Student: The target is the lipid/polyisoprenoid-binding YceI-like domain-containing protein from Actinomycetes.

Target sequence: MGTTAAVAPGLTAGTWNIDPSHSEVTFAIRHLMTKVRGSFTEFSGAFQIADELADSTATVEIQMASIDTRNADRDKHVRTADVLDVDNHPTMTFVSTGVRSEGGDHYLDGDLTIRGVSRPVSLAVEFNGVGDDPWGGFRAGFTATAEINRKDWGIEFNVPLGGDKALLGDKVAIQLEIQAVRA

Starting minibinder: SEFNPDEQEELADAREFYKDYKIMKKALKKYVKVAKNKPYAESNWKDFDEQYEAKKSKLTPKVLAQVEAEN

Co-folded model of the target and the binder:
């Protein structure tokens, strides 16, 4: 693990705040015979970037009621106690526990809490660079991916559809496109 | 009547698709009938029908004709 400057040029030490207007929190899951993509449209978070990349941290909070799968009946059902139970668990949180580098690849490890259950996850992170923005700010871009099994959080709603088929898959592909602004 | 290797692969995929479709259709129809959340259940039926039509539209006419004759 090298210095942050060596690994991510321009990602200076300090606080970087996620800009939710220029970021996307998305996921995909099998639904029937194809995949459905959705997003959460309300979230916040920050990175604390250290001189040593490995000492850096990240925290994210997502408003669960903001789920959007482009299907109003599905979104309403997903908010109920059958699935995400957003009335009792209004937020999903990620709190980093470490940063790893493996052969030029970088991973952000942390605890993902969904519906009151915390499990460790690893995000594969790509730094996309930095630059000035039109509003006088300085921004960094990142892409992060992971695959989780929703049953690890007890999110088990499904409908058996004969044989080994079911309405929904267990695996959830996560994709984050993040811009953060230097504080 | 004769299928080249690419057509044979498409036909095998289509046969598996139709086998799964028939099983899922029966189960989903029953689910829609008894579900407490009717709007959600009916939304799933609509999605199922749309996914079926989309898959069907991607089959070549030769393969489609064969699997429909078999089913």
């Amino acid at each position: 693990m090298g210095t942050t400057a060596a690994v991510a040029p321009g990602l200076t030490a300090g606080t970087w705040n996620i800009d939710p207007s220029h970021s996307e929190v998305t996921f995909a899951i099998r639904h029937l015979m194809t995949k459905v993509r959705g997003s959460f449209t309300e979230f916040s978070g920050a990175f604390q970037i250290a001189d040593e990349l490995a000492d850096s941290t990240a925290t994210v909070e997502i408003q669960m009621a903001s789920i959007d799968t482009r299907n109003a009946d599905r979104d309403k059902h997903v908010r109920t106690a059958d699935v995400l139970d957003v009335d009792n668990h209004p937020t999903m949180t990620f709190v980093s526990t470490g940063v790893r580098s493996e052969g030029g690849d970088h991973y952000l490890d942390g605890d993902l809490t969904i519906r009151g259950v915390s499990r460790p996850v690893s995000l594969a992170v790509e730094f996309n660079g930095v630059g000035d923005d039109p509003w006088g700010g300085f921004r960094a871009g990142f892409t992060a991916t992971a695959e989780i099994n929703r049953k690890d959080w007890g999110i088990e709603f499904n409908v058996p559809l004969g044989g080994d088929k079911a309405l929904l898959g267990d695996k959830v592909a996560i994709q984050l496109e993040i811009q953060a602004v230097r504080a | 009547s004769e299928f080249n290797p690419d057509e044979q692969e498409e036909l095998a995929d289509a046969r598996e698709f139709y086998k799964d479709y028939k099983i899922m259709k029966k189960a989903l129809k029953k689910y829609v009938k008894v579900a407490k959340n009717k709007p959600y259940a009916e939304s799933n039926w609509k999605d199922f029908d749309e996914q079926y039509e989309a898959k069907k539209s991607k089959l070549t006419p030769k393969v489609l004709a064969q699997v429909e004759a078999e089913n």

Every structure and binding effect discussed here is a computational prediction, not a measurement.

The first round makes binder substitutions Tyr31Ala and Gln51Ile. Tyr31 rests on target Val159, while Gln51 hydrogen-bonds to the backbone of target His31, Met33 and Thr34. How does this compare with the start?

Tutor: It probably underperforms by a wide margin, and no reliable bound arrangement emerges. Alanine removes a ring and isoleucine's side chain cannot hydrogen-bond, so either could be responsible.

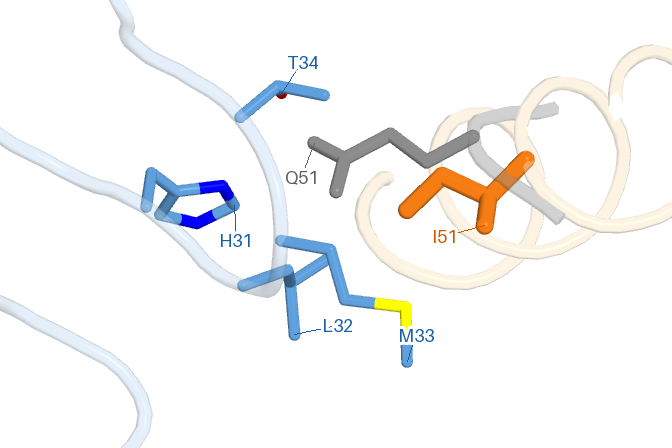
Gln51Ile, with the old side chain gray, the new one orange, and target His31, Leu32, Met33 and Thr34 blue. Each close-up shows one of several predicted models, with close polar atoms joined by dashes; the text follows the consensus of the predictions, so the two can differ.

Student: What's the likely effect of Asp20Trp with Asp47Asn? These aspartates form salt bridges with target Lys165 and Arg74, respectively.

Tutor: Likely a large loss in binding, with the binder's placement uncertain. Removing both negative partners of those positive residues is a plausible cause.

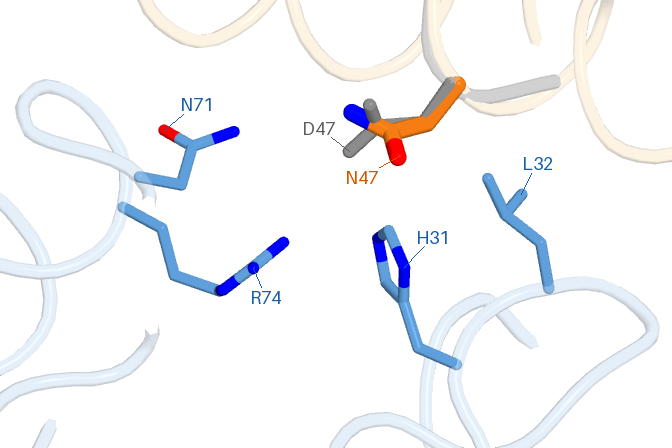
Asp47Asn, overlaid on the earlier pose, near target His31, Leu32, Asn71 and Arg74.

Student: Binder Phe48, in helix 2, lies against target Leu32 and Met33. Does Phe48Leu favour binding or disfavour it?

Tutor: The prediction favours it, making this the running best. Leucine keeps both contacts, though binder Tyr40 loses target Leu167. A smaller hydrophobic side chain may fit this loop more comfortably.

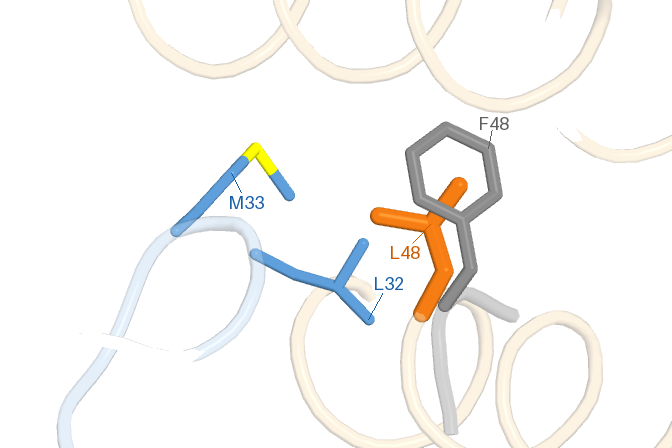
Phe48Leu beside target Leu32 and Met33.

Student: Evaluate Tyr40Asn with Asn44Asp against the running best. Tyr40 touches target Arg74, His77 and Phe157; Asn44 hydrogen-bonds to target His31 and touches Leu167.

Tutor: It probably underperforms badly, and the modelled complex is too uncertain to read. Losing the broad ring could hurt, as could placing a charge beside target Leu167.

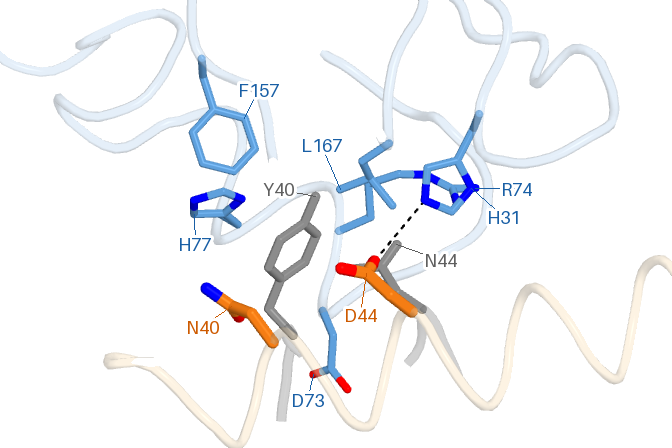
Tyr40Asn and Asn44Asp among target His31, Arg74, His77, Phe157 and Leu167.

Student: What should I expect from Phe17Trp with Met24Tyr in helix 1? Both original residues touch target Met33, and Met24 also reaches target Leu32, Leu161 and Lys165.

Tutor: Likely a large loss in binding, with no dependable pose. The bulkier replacements may crowd the interface, but their effects can't be separated.

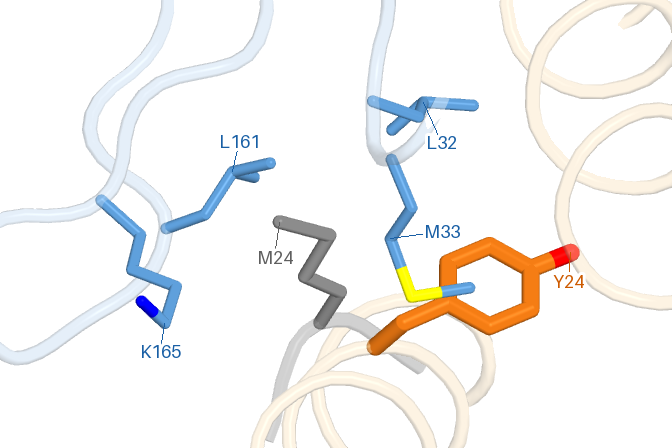
Met24Tyr, overlaid on the earlier pose, near target Leu32, Met33, Leu161 and Lys165.

Student: Does Tyr40Ile with Ser43Asn favour binding? Tyr40 lies against target Arg74, His77 and Phe157, while Ser43 grazes target Asn71 and Asp73.

Tutor: It is predicted to disfavour it strongly. Asn43 hydrogen-bonds to target Asp73, and Ile40 touches Asp73 and His77 but misses Arg74 and Phe157. The new bond apparently cannot replace the ring's reach.

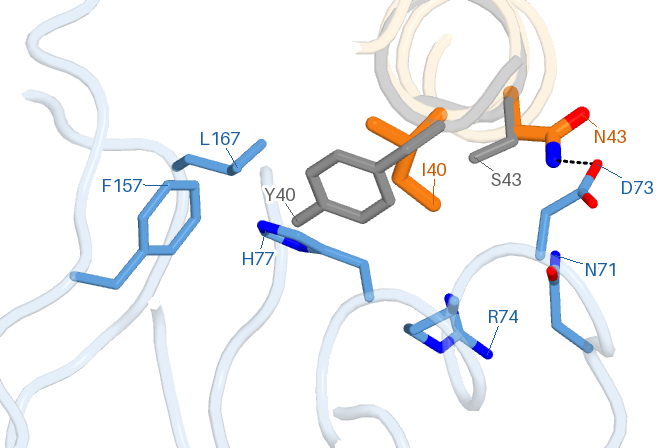
Tyr40Ile and Ser43Asn near target Asn71, Asp73, Arg74, His77 and Phe157.

Student: Binder Ala27, in helix 1, sits against target Leu161. How does Ala27Gly compare with the running best?

Tutor: It probably outperforms it, and is carried forward. Glycine only brushes Leu161, while binder Ile23 gains contact with target Lys165. Removing the methyl may let the helix settle better against this loop.

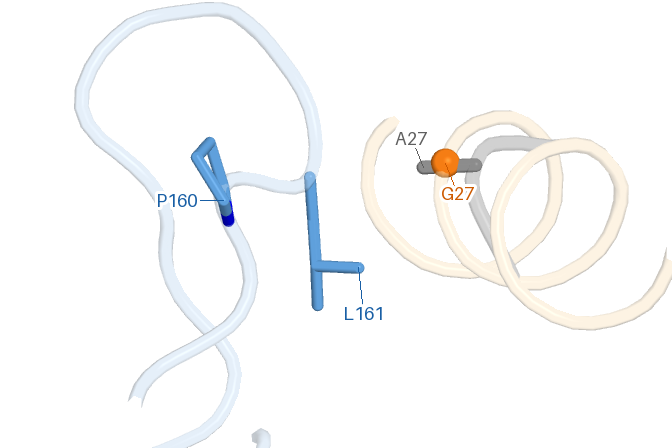
Ala27Gly beside target Pro160 and Leu161.

Student: What's the likely effect of Pro39Ala? This helix 2 proline hardly reaches target Asp73.

Tutor: Likely no real change, so proline stays. Alanine's contact is just as marginal, suggesting that the position contributes little.

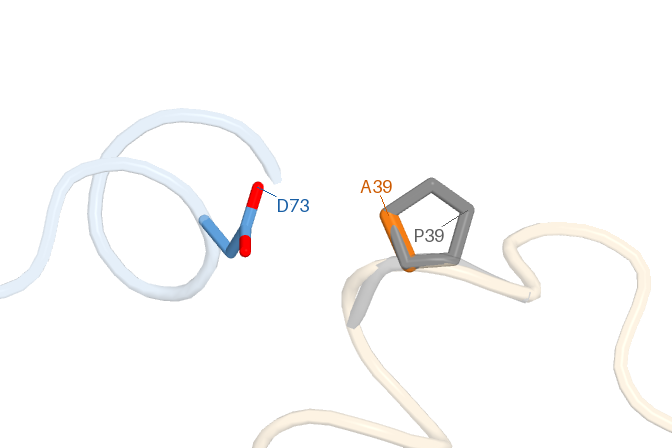
Pro39Ala near target Asp73.

Student: Binder Asp20 pairs with target Lys165, and binder Tyr31 covers target Val159. Does Asp20Leu with Tyr31Leu favour binding or disfavour it?

Tutor: Disfavours it heavily, by prediction. Leu20 touches target Met33 and Lys165 without the salt bridge, and Leu31 keeps Val159. Binder Asp47 gains a hydrogen bond to target Asn71, but binder Ile23 and Met24 lose target Gly162 and Met33, respectively. Leucine seems a poor replacement for the charge, the ring or both.

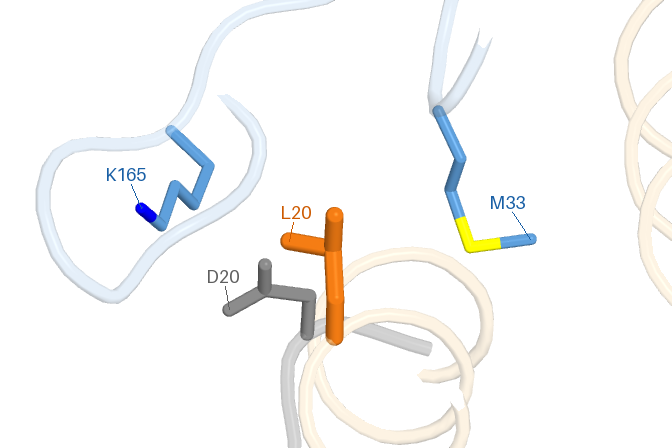
Asp20Leu beside target Met33 and Lys165.

Student: Evaluate Phe17Thr with Asn37Asp. Phe17 leans on target Met33, while Asn37, in a binder loop, skims target His77.

Tutor: It probably outperforms the running best, and both substitutions are kept. Those contacts persist, and binder Lys55 now meets Met33 too. Position 17 apparently needs no ring, though either substitution could supply the gain.

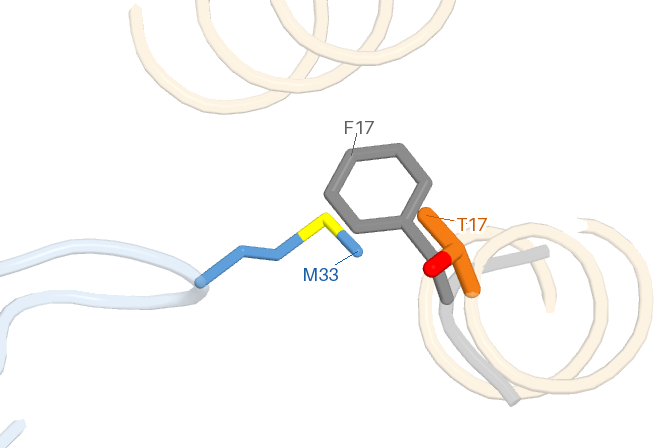
Phe17Thr beside target Met33.

Student: What's the likely effect of Asn44Asp with Lys55Met? Asn44 contacts target His31 and Leu167, and Lys55 touches target Met33.

Tutor: Likely a large loss in binding. Both keep their contacts, and binder Ser43 gains a hydrogen bond to target Asn71, but binder Thr17 and Tyr40 lose target Met33 and Arg74, respectively. Both variants containing Asp44 fare poorly, hinting that its charge is unwelcome, though neither isolates it.

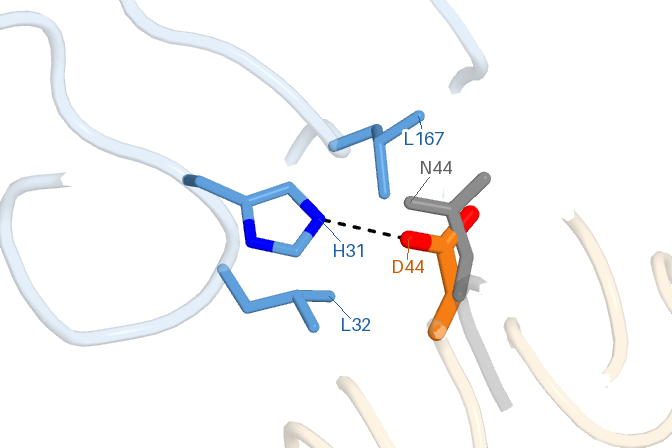
Asn44Asp near target His31, Leu32 and Leu167.

Student: Does Trp45Leu with Tyr52Leu favour binding? Neither helix 2 aromatic touches the target consistently.

Tutor: It is predicted to favour it, and becomes the running best. Leu45 still lacks steady contact and Leu52 only grazes target Met33, so the contacts don't explain the gain.

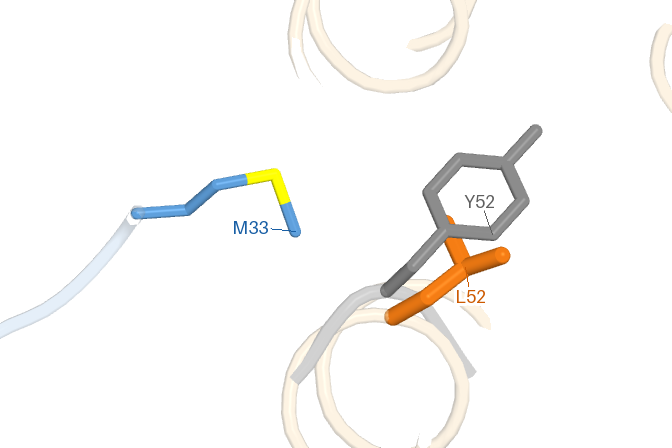
Tyr52Leu near target Met33.

Student: How does Asn44Phe compare with the running best? The asparagine hydrogen-bonds to target His31 and rests on target Leu167.

Tutor: It probably matches it, so asparagine stays. Phenylalanine lies against both residues without that bond. Binder Asp47 and Gln51 gain hydrogen bonds to target His31 and Thr34, respectively, but Asp47 loses its salt bridge, and binder Tyr40 trades target Phe157 for Asp73. Gains and losses may cancel.

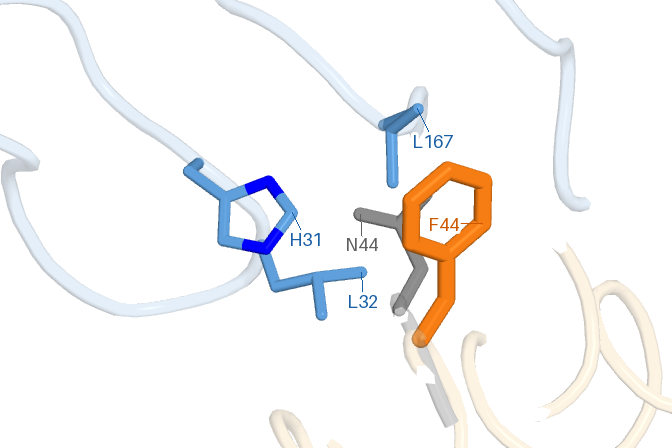
Asn44Phe near target His31, Leu32 and Leu167.

Student: What should I expect from Asp6Glu with Pro39Ala? Asp6, in helix 1, has no lasting target contact, and Pro39 skims target Asp73.

Tutor: Likely no real change, and neither is kept. Both replacements remain peripheral, which presumably explains it.

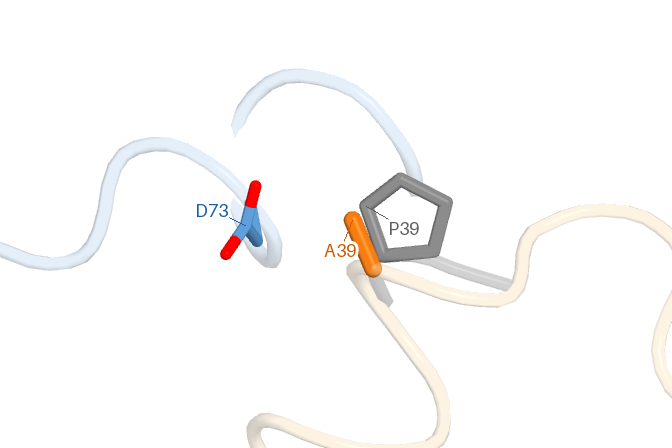
Pro39Ala beside target Asp73.

Student: Does Lys55Phe with Ala69Lys favour binding or disfavour it? Lys55 meets target Met33; Ala69, in helix 3, has no regular target partner.

Tutor: Neither, the prediction suggests, so the running best stands. Neither new residue holds a target contact, implying that the Lys55 contact is dispensable.

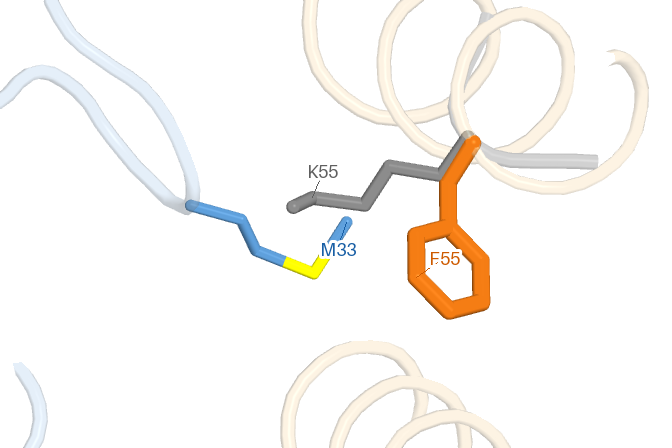
Lys55Phe near target Met33.

Student: Which design ranks best overall?

Tutor: The one carrying Phe17Thr, Ala27Gly, Asn37Asp, Trp45Leu, Phe48Leu and Tyr52Leu. It is predicted to be far better than the start, with a confidently modelled interface.

Its sequence: SEFNPDEQEELADARETYKDYKIMKKGLKKYVKVAKDKPYAESNLKDLDEQLEAKKSKLTPKVLAQVEAEN

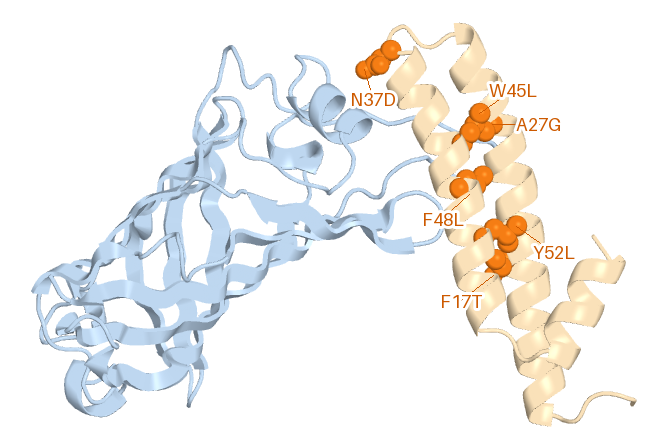
The final complex, with the target pale blue, the binder pale orange and side chains differing from the start as orange spheres.

Student: What does this target want from a binder?

Tutor: The predictions favour a hydrophobic centre of moderately sized side chains: binder Met24, Leu28 and Leu48 against the patch formed by target Leu32, Met33 and Leu161. Glycine suits binder position 27, and threonine suffices at 17. They also favour keeping the binder's rings at Tyr31, on target Val159, and Tyr40, across target Arg74, His77, Phe157 and Leu167.

The favoured polar anchors are binder Asp20 and Asp47, opposite target Lys165 and Arg74, and the binder's Gln51 amide, bonded to the target backbone. Binder position 44 accepts neutral asparagine or phenylalanine.

The predictions discourage stripping those anchors or tyrosines, enlarging positions 17 and 24 together, or putting aspartate at 44. Each warning rests on paired substitutions, so individual blame remains uncertain.